Substitutions in an antibody Fv modelled against a YolD-like protein

The target is a YolD-like family protein from Shouchella, or possibly one domain of it. Its site combines a helical stretch with neighbouring strands and a loop.

Target sequence: GELDDDRWWKIGEIIMDALNHTLVVRLTYWQDGYYIDKDCHIYKVDELNKRIRIEYGPSDDSKREWIDTRVIYDVQLV

Starting Fv: VH: QVQLQQSGAELVRAGSSVKMSCKASGYSFKKNRMNWVKQRPGQGLEWIGYIKTYNLITSYNEKFKGKTTLTVDRSSSTAYMQLRSLTSEDAAVYFCARTDNPKNYQFVFVMDSWGQGTTLTVSS VL: DIQMTQTTSSLSASLGDRVTISCRASQDIDYNLNWYQQKPDGTVKLLIYYASSLESGVPSRFSGSGSGTDYSLTISNLEHEDIATYFCQQSFGVTWTFGGGTKLEIK

Co-folded model of the target and the binder:
Amino acid sequence: GELDDDRWWKIGEIIMDALNHTLVVRLTYWQDGYYIDKDCHIYKVDELNKRIRIEYGPSDDSKREWIDTRVIYDVQLV
Amino acid sequence: QVQLQQSGAELVRAGSSVKMSCKASGYSFKKNRMNWVKQRPGQGLEWIGYIKTYNLITSYNEKFKGKTTLTVDRSSSTAYMQLRSLTSEDAAVYFCARTDNPKNYQFVFVMDSWGQGTTLTVSS
Amino acid sequence: DIQMTQTTSSLSASLGDRVTISCRASQDIDYNLNWYQQKPDGTVKLLIYYASSLESGVPSRFSGSGSGTDYSLTISNLEHEDIATYFCQQSFGVTWTFGGGTKLEIK
């Protein structure tokens, strides 16, 4: 519905702000039957393959992973 | 259909301020960014900045901080740009241009609709 | 800021020609490159976004390509209405910047 459309454009705005300004976000996404919350940076947005690359964990042992944009439920600035 | 109608040409004295407008129609004004772009005669285009119409947050090209103020009136779907302390360097055509809002699973931000431009002349 | 360079400032061609306009960024912009057309009357419209995606309502004789720092706009079967100045613009950085423009004329 209209709320779903309004929800995605806000998610997109926050993700792009976080990418452009190197901000930390709390990303909520669906994985293996559960919603996962992860505090992360947005490292890259891959528009062609509909995925984002996140980076999380301690600065000396950070991890990177691709998240399919279709499983993203929410994003908020931390 | 998206339309951006800009206010008419301005002739303004050096040292004063000017405020020009960009009235939007044909889309949901509250979900977009409104950009402003400067073009001096015989020169290319310079991005001034944008204002997010839903929360009024602005982002400015560093070159234009202190010179420009971007605002919106959401009730009239109109964006405004004010230029202060005018000099001959401010004489230009100024465009407004909306950034399309992201659709599901997309993150592409682009100035997809442009106004016709407002010509500013600065007199001494 | 990311600098955008269009080395050809003016280009002269004949009706029906195929022309290519080049644009180079000072750093990798990862396909975040748009092309705009400014007609002689001053009106501006978007042609290509995200390097190669054609904007709705734009004729298919316009196409974009490139990656990394190097991008190009190709116009096939040149028509009189294509007389315009063409600008590239990067949307990768926080500050958006344009190339200097390439003016296309029909001889």

Every structure and outcome here comes from computation, and no affinity has been measured. Numbering is sequential along each chain. Binder residues are marked VH or VL, and unmarked residues belong to the target. Each trial is compared with the template, the best design so far, which changes only where stated.

Trial 1. VH tyrosine 54, which rests against Trp9 and Glu13 from CDR-H2, is changed to leucine. The substitution is predicted to be harmful. No reliable binding pose emerges, perhaps because a branched side chain cannot replace a flat ring beside Trp9.

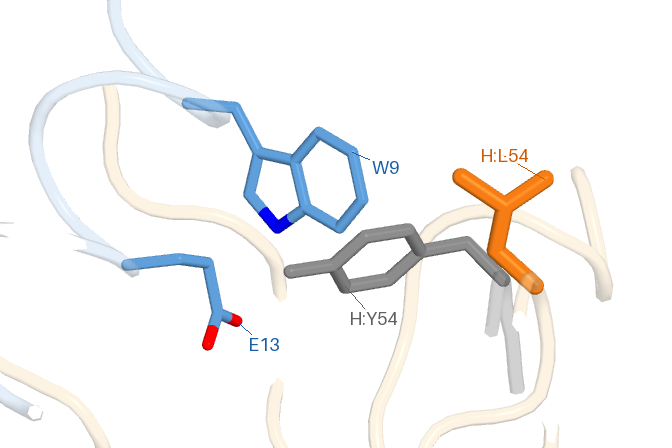
VH tyrosine 54 (gray) to leucine (orange), with the target's Trp9 and Glu13 (blue). Only one of the repeated predictions is pictured each time, with dashes for its possible hydrogen bonds; the text counts only contacts that most of the models share.

Trial 2. In CDR-H3, VH phenylalanine 109 lies on Glu13 and Met16 and is changed to leucine. This is predicted to be harmless. Leucine retains Met16 but not Glu13, while VL Tyr50 gains a hydrogen bond to the Glu47 backbone and VL Val94 leaves Asn20. Nonpolar contact with the methionine seems sufficient here.

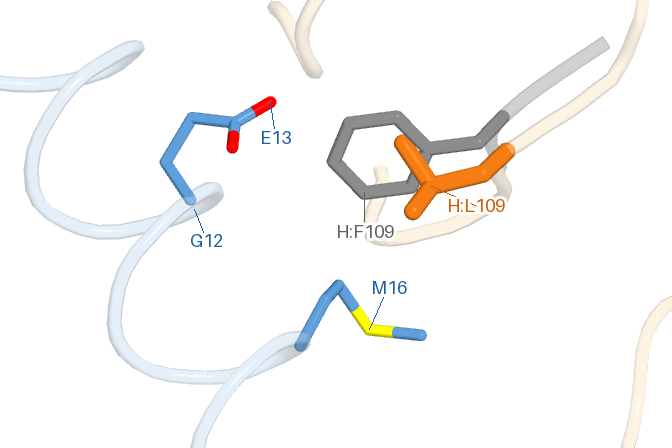
VH phenylalanine 109 to leucine, with Gly12, Glu13 and Met16.

Trial 3. VH lysine 103, a CDR-H3 residue that only grazes Trp8, is changed to leucine. The prediction is that this is harmful, and the complex cannot be placed reliably. So faint a contact does not explain the result.

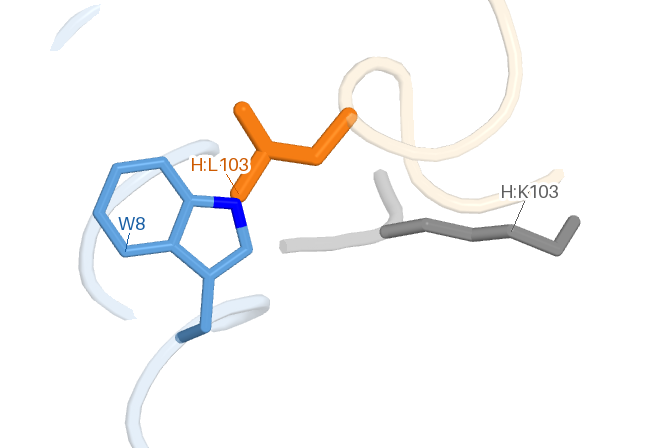
VH lysine 103 to leucine, overlaid on the template's pose beside Trp8.

Trial 4. Two substitutions are combined: VH phenylalanine 107 to aspartate and VL valine 94 to threonine. The phenylalanine, in CDR-H3, nestles among Trp8, Gly12, Ile15, Met16, Val45, Ile52 and Thr69, with a backbone hydrogen bond to Glu47. The valine, in CDR-L3, touches Asn20 and His21. The pair is predicted to be very harmful and yields no dependable pose. Burying a charge in a hydrophobic pocket is a plausible cause, though neither substitution is isolated.

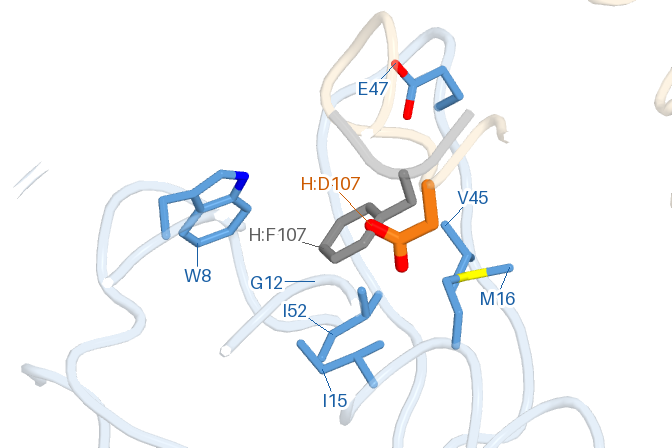
VH phenylalanine 107 to aspartate, overlaid on the template's pose with Trp8, Ile15, Met16, Val45 and Ile52.

Trial 5. VH glutamine 106, which leans on Glu47 from CDR-H3, is changed to leucine. Predicted to be helpful, this variant becomes the template. Leucine contacts Trp8, Ile11, Gly12 and Thr69, and its backbone hydrogen-bonds to Glu47, so the gain probably comes from covering more nonpolar surface. VH Asn104 adds a backbone hydrogen bond to Lys50, VH Tyr105 shifts from Thr69 and Arg70 to Glu47, and VH Arg33 loses its salt bridge with Asp17.

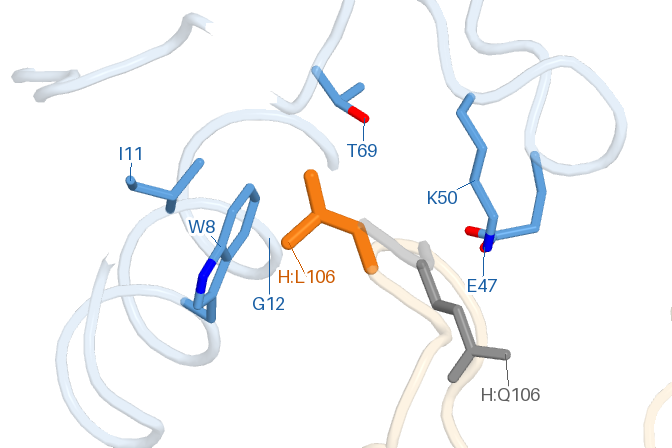
VH glutamine 106 to leucine, with Trp8, Ile11, Gly12, Glu47 and Thr69.

Trial 6. This trial changes VH lysine 31 to glutamine, VH arginine 33 to serine and VH phenylalanine 109 to aspartate. In CDR-H1, the lysine touches Trp9 and forms a salt bridge with Asp6, while the arginine pairs with Glu13. The phenylalanine covers Gly12, Glu13 and Met16. Together they are predicted to be very harmful, and no credible pose remains. A carboxylate facing Met16 and the acidic Glu13 is a likely liability, but its share cannot be separated.

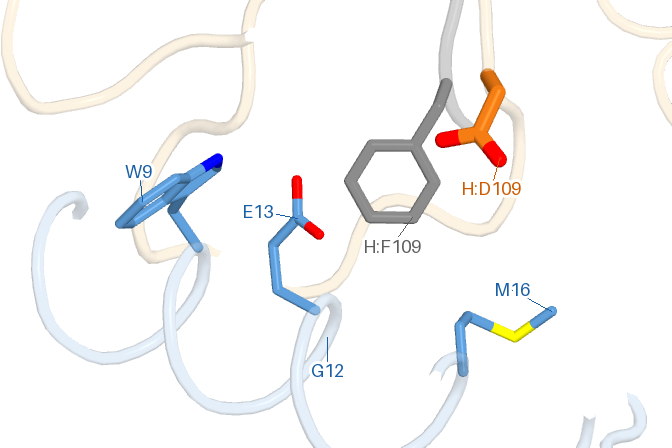
VH phenylalanine 109 to aspartate, overlaid on the template's pose with Gly12, Glu13 and Met16.

Trial 7. The substitutions are VH lysine 52 to asparagine, VH tyrosine 54 to alanine and VL tyrosine 31 to arginine. The lysine, in CDR-H2, forms salt bridges with Glu13 and Asp17, and the tyrosines touch Trp9 and Leu48, respectively. The set is predicted to be harmful. VH Asn52 offers only neutral hydrogen bonds to those acids, VH Ala54 hardly reaches Trp9, and VL Arg31 finds no stable partner. Any of these losses may outweigh the salt bridge that VH Arg33 regains with Asp17.

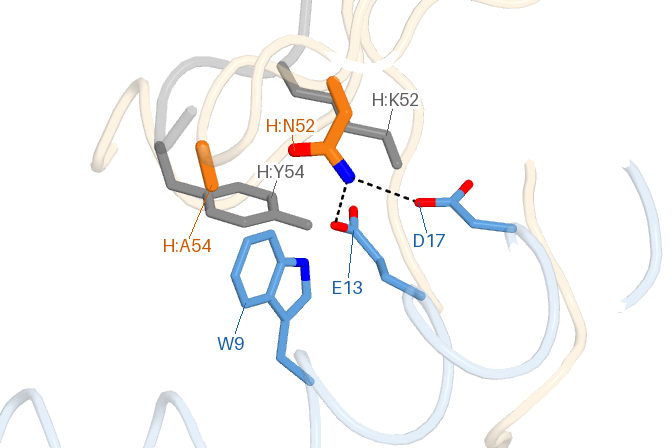
VH lysine 52 to asparagine and VH tyrosine 54 to alanine, with Trp9, Glu13 and Asp17.

Trial 8. VH arginine 33, salt-bridged to Glu13, is changed to serine alone. The exchange is predicted to be harmless, although serine makes no lasting target contact. The bridge may be redundant because VH Lys52 already pairs with Glu13.

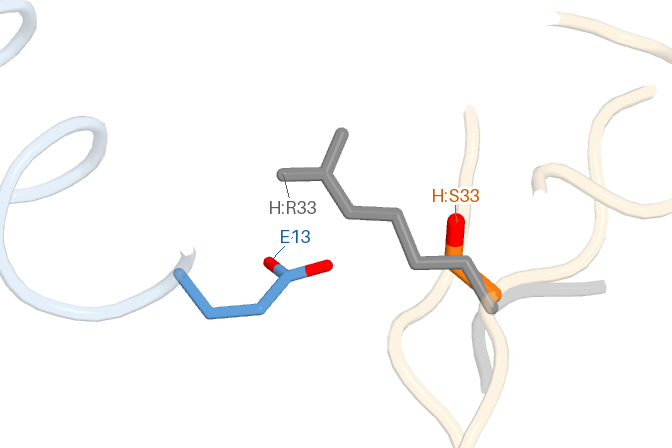
VH arginine 33 to serine, with Glu13.

Trial 9. Here VH asparagine 32 goes to glycine, VH arginine 33 to serine and VL valine 94 to isoleucine. The asparagine brushes Trp9, the arginine pairs with Glu13, and the valine touches Asn20. The combination is predicted to be helpful and is carried forward. VH Gly32 skims Trp9 and Glu13, VH Ser33 has no steady partner, and VL Ile94 keeps Asn20. VH Lys52 now also lies against Glu13 and Asp17, and VH Asn55 hydrogen-bonds to Asp17, although VH Leu106 loses Ile11. A closer fit to the acids may explain the gain, which no single substitution can claim.

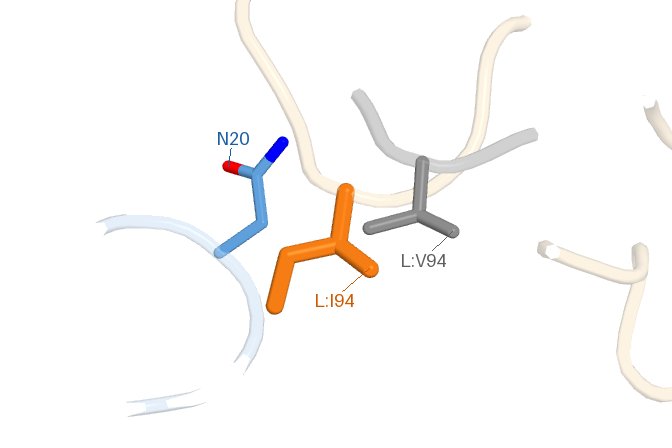
VL valine 94 to isoleucine, with Asn20.

Trial 10. VH phenylalanine 107, still enclosed by Ile15, Met16, Val45, Ile52 and their neighbours, is changed to arginine. The predicted effect is very harmful, with no trustworthy pose. Taken with trial 4, this suggests that the pocket rejects charge of either sign.

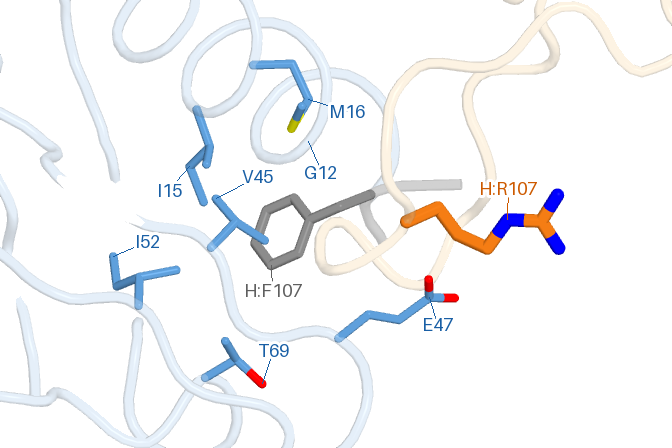
VH phenylalanine 107 to arginine, overlaid on the template's pose with Ile15, Met16, Val45 and Ile52.

Trial 11. VH tyrosine 54, now against Trp9 and Lys10, is changed to histidine. This substitution is predicted to be harmless. Histidine rests on Trp9 and Glu13, probably because it preserves the flat ring that leucine and alanine lack.

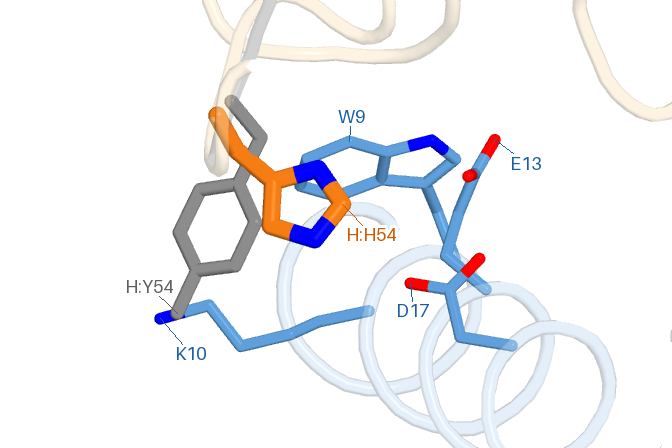
VH tyrosine 54 to histidine, with Trp9, Lys10 and Glu13.

Trial 12. In CDR-L2, VL tyrosine 50 touches Glu47 and is changed to phenylalanine. Removing the hydroxyl is predicted to be harmless. The ring contacts Glu47 and Leu48, while VH Lys52 packs less against Glu13. The hydroxyl appears dispensable.

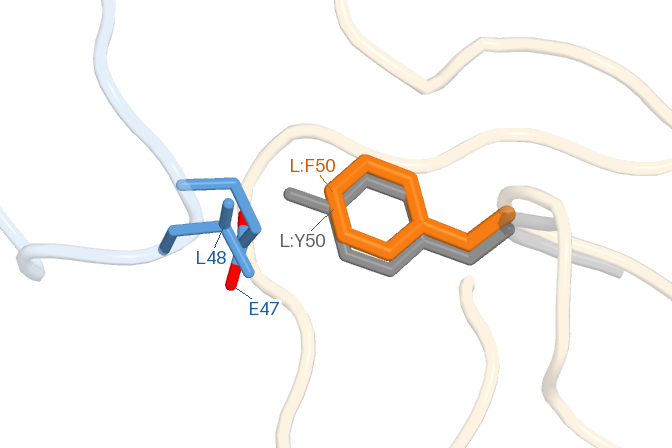
VL tyrosine 50 to phenylalanine, with Glu47 and Leu48.

Trial 13. VH lysine 52, which forms salt bridges with Glu13 and Asp17 and hydrogen-bonds to the Glu13 backbone, is changed to arginine. The change is predicted to be helpful and gives a new template. Arginine drops the backbone bond but keeps the salt bridges, and its broad guanidinium group may span the acids better. VH Lys30 also reaches Trp9, and VH Leu106 recovers Ile11.

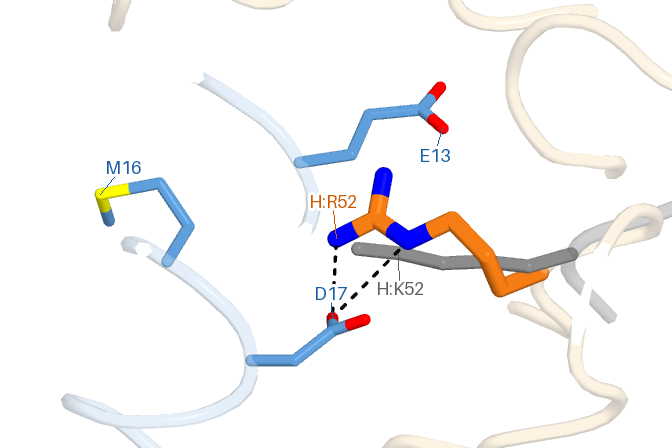
VH lysine 52 to arginine, with Glu13, Met16 and Asp17.

Trial 14. Three tyrosines are replaced: VH tyrosine 54 to threonine, VL tyrosine 31 to asparagine and VL tyrosine 50 to valine. The first touches Trp9 and Lys10, the second Leu48 and the third Glu47. Jointly, these are predicted to be harmful. VH Thr54 keeps Trp9 and hydrogen-bonds to Glu13, but both VL positions disengage, and the contacts just gained by VH Lys30 and VH Leu106 disappear. The smaller side chains probably cover too little surface, though their separate effects are unknown.

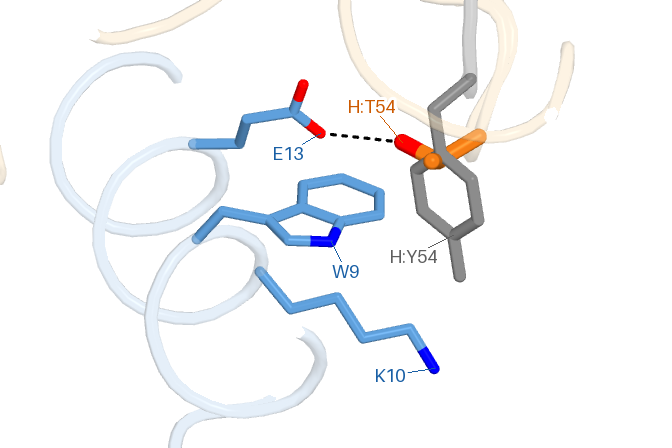
VH tyrosine 54 to threonine, with Trp9, Lys10 and Glu13.

Trial 15. VH lysine 31, which touches Trp9, goes to phenylalanine, and VH glycine 32, whose backbone hydrogen-bonds to Glu13, goes to glutamine. The pair is predicted to be helpful and is adopted. VH Phe31 lies against Asp6, and VH Gln32 takes over Trp9 as VH Lys30 leaves it. VH Ser33 and VH Tyr54 now hydrogen-bond to Glu13, and the latter also reaches Ile14, while VL Tyr50 loses Glu47. The two substitutions together may seat the heavy chain better along the helix.

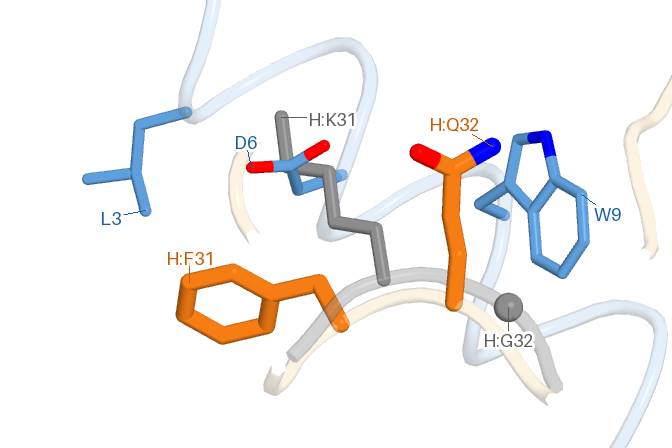
VH lysine 31 to phenylalanine and VH glycine 32 to glutamine, with the earlier binder overlaid on the new pose near Leu3, Asp6 and Trp9.

Trial 16. VH tyrosine 105, which lies on Glu47 from CDR-H3, is changed to arginine. This is predicted to be very harmful, leaving the pose unresolved. Although arginine could pair with glutamate, the tyrosine's packing may matter more than opposite charge.

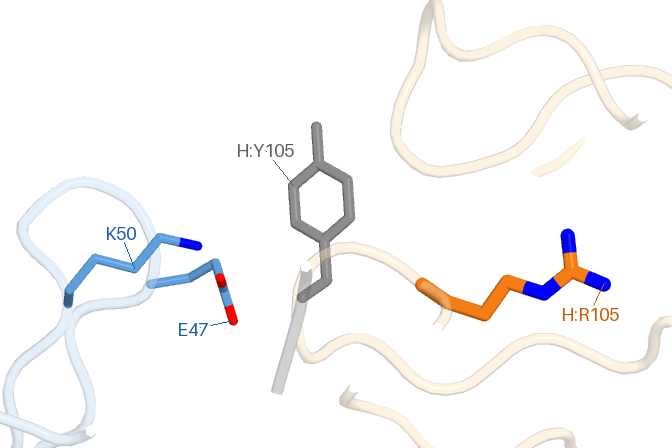
VH tyrosine 105 to arginine, overlaid on the template's pose with Glu47 and Lys50.

Trial 17. VH asparagine 101, at the fringe of Trp9, goes to arginine, and VH tyrosine 105, on Glu47, goes to histidine. In combination they are predicted to be harmful. VH Arg101 contacts Trp8 and Trp9 and hydrogen-bonds to their backbones, VH His105 packs against and hydrogen-bonds to Glu47, and VL Tyr50 returns to Glu47. However, VH Tyr54 loses its hydrogen bond to Glu13, and VH Phe109 leaves Gly12 and Glu13. The new contacts may come at the expense of the central fit.

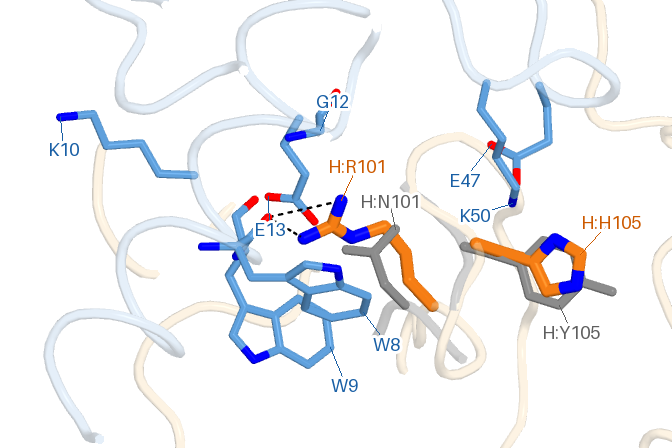
VH asparagine 101 to arginine and VH tyrosine 105 to histidine, with Trp8, Trp9, Glu13 and Glu47.

The best design is the template from trial 15. It differs from the start at VH Phe31, Gln32, Ser33, Arg52 and Leu106 and at VL Ile94. It is predicted to be far better than the starting Fv, with a confidently modelled interface.

Final Fv: VH: QVQLQQSGAELVRAGSSVKMSCKASGYSFKFQSMNWVKQRPGQGLEWIGYIRTYNLITSYNEKFKGKTTLTVDRSSSTAYMQLRSLTSEDAAVYFCARTDNPKNYLFVFVMDSWGQGTTLTVSS VL: DIQMTQTTSSLSASLGDRVTISCRASQDIDYNLNWYQQKPDGTVKLLIYYASSLESGVPSRFSGSGSGTDYSLTISNLEHEDIATYFCQQSFGITWTFGGGTKLEIK

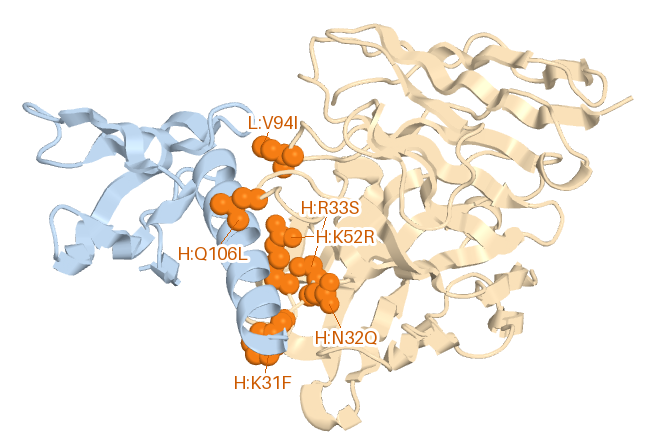
The final complex, with the target pale blue, the binder pale orange and side chains that differ from the start as orange spheres.

The predictions favor a hydrophobic CDR-H3 core. VH Phe107 fills the pocket lined by Ile15, Met16, Val45 and Ile52, VH Leu106 covers Trp8 and Ile11, and both hydrogen-bond to Glu47 through the backbone. VH position 109 accepts phenylalanine or leucine against Met16, and tyrosine is preferred at VH position 105.

Along the helix, the predictions favor arginine at VH position 52 to pair with Glu13 and Asp17, supported by hydrogen bonds from VH Ser33, Tyr50 and Tyr54. VH position 54 does best with an aromatic ring, either tyrosine or histidine. VH Phe31 and Gln32 are favored as a pair near Asp6 and Trp9, and VL Ile94 supplies a peripheral contact with Asn20.

The models argue against charge at VH position 107, arginine at VH position 105, and leucine at VH positions 54 and 103. Aspartate at VH position 109 and removal of the VL tyrosine rings are also suspect, although these appear only in combinations.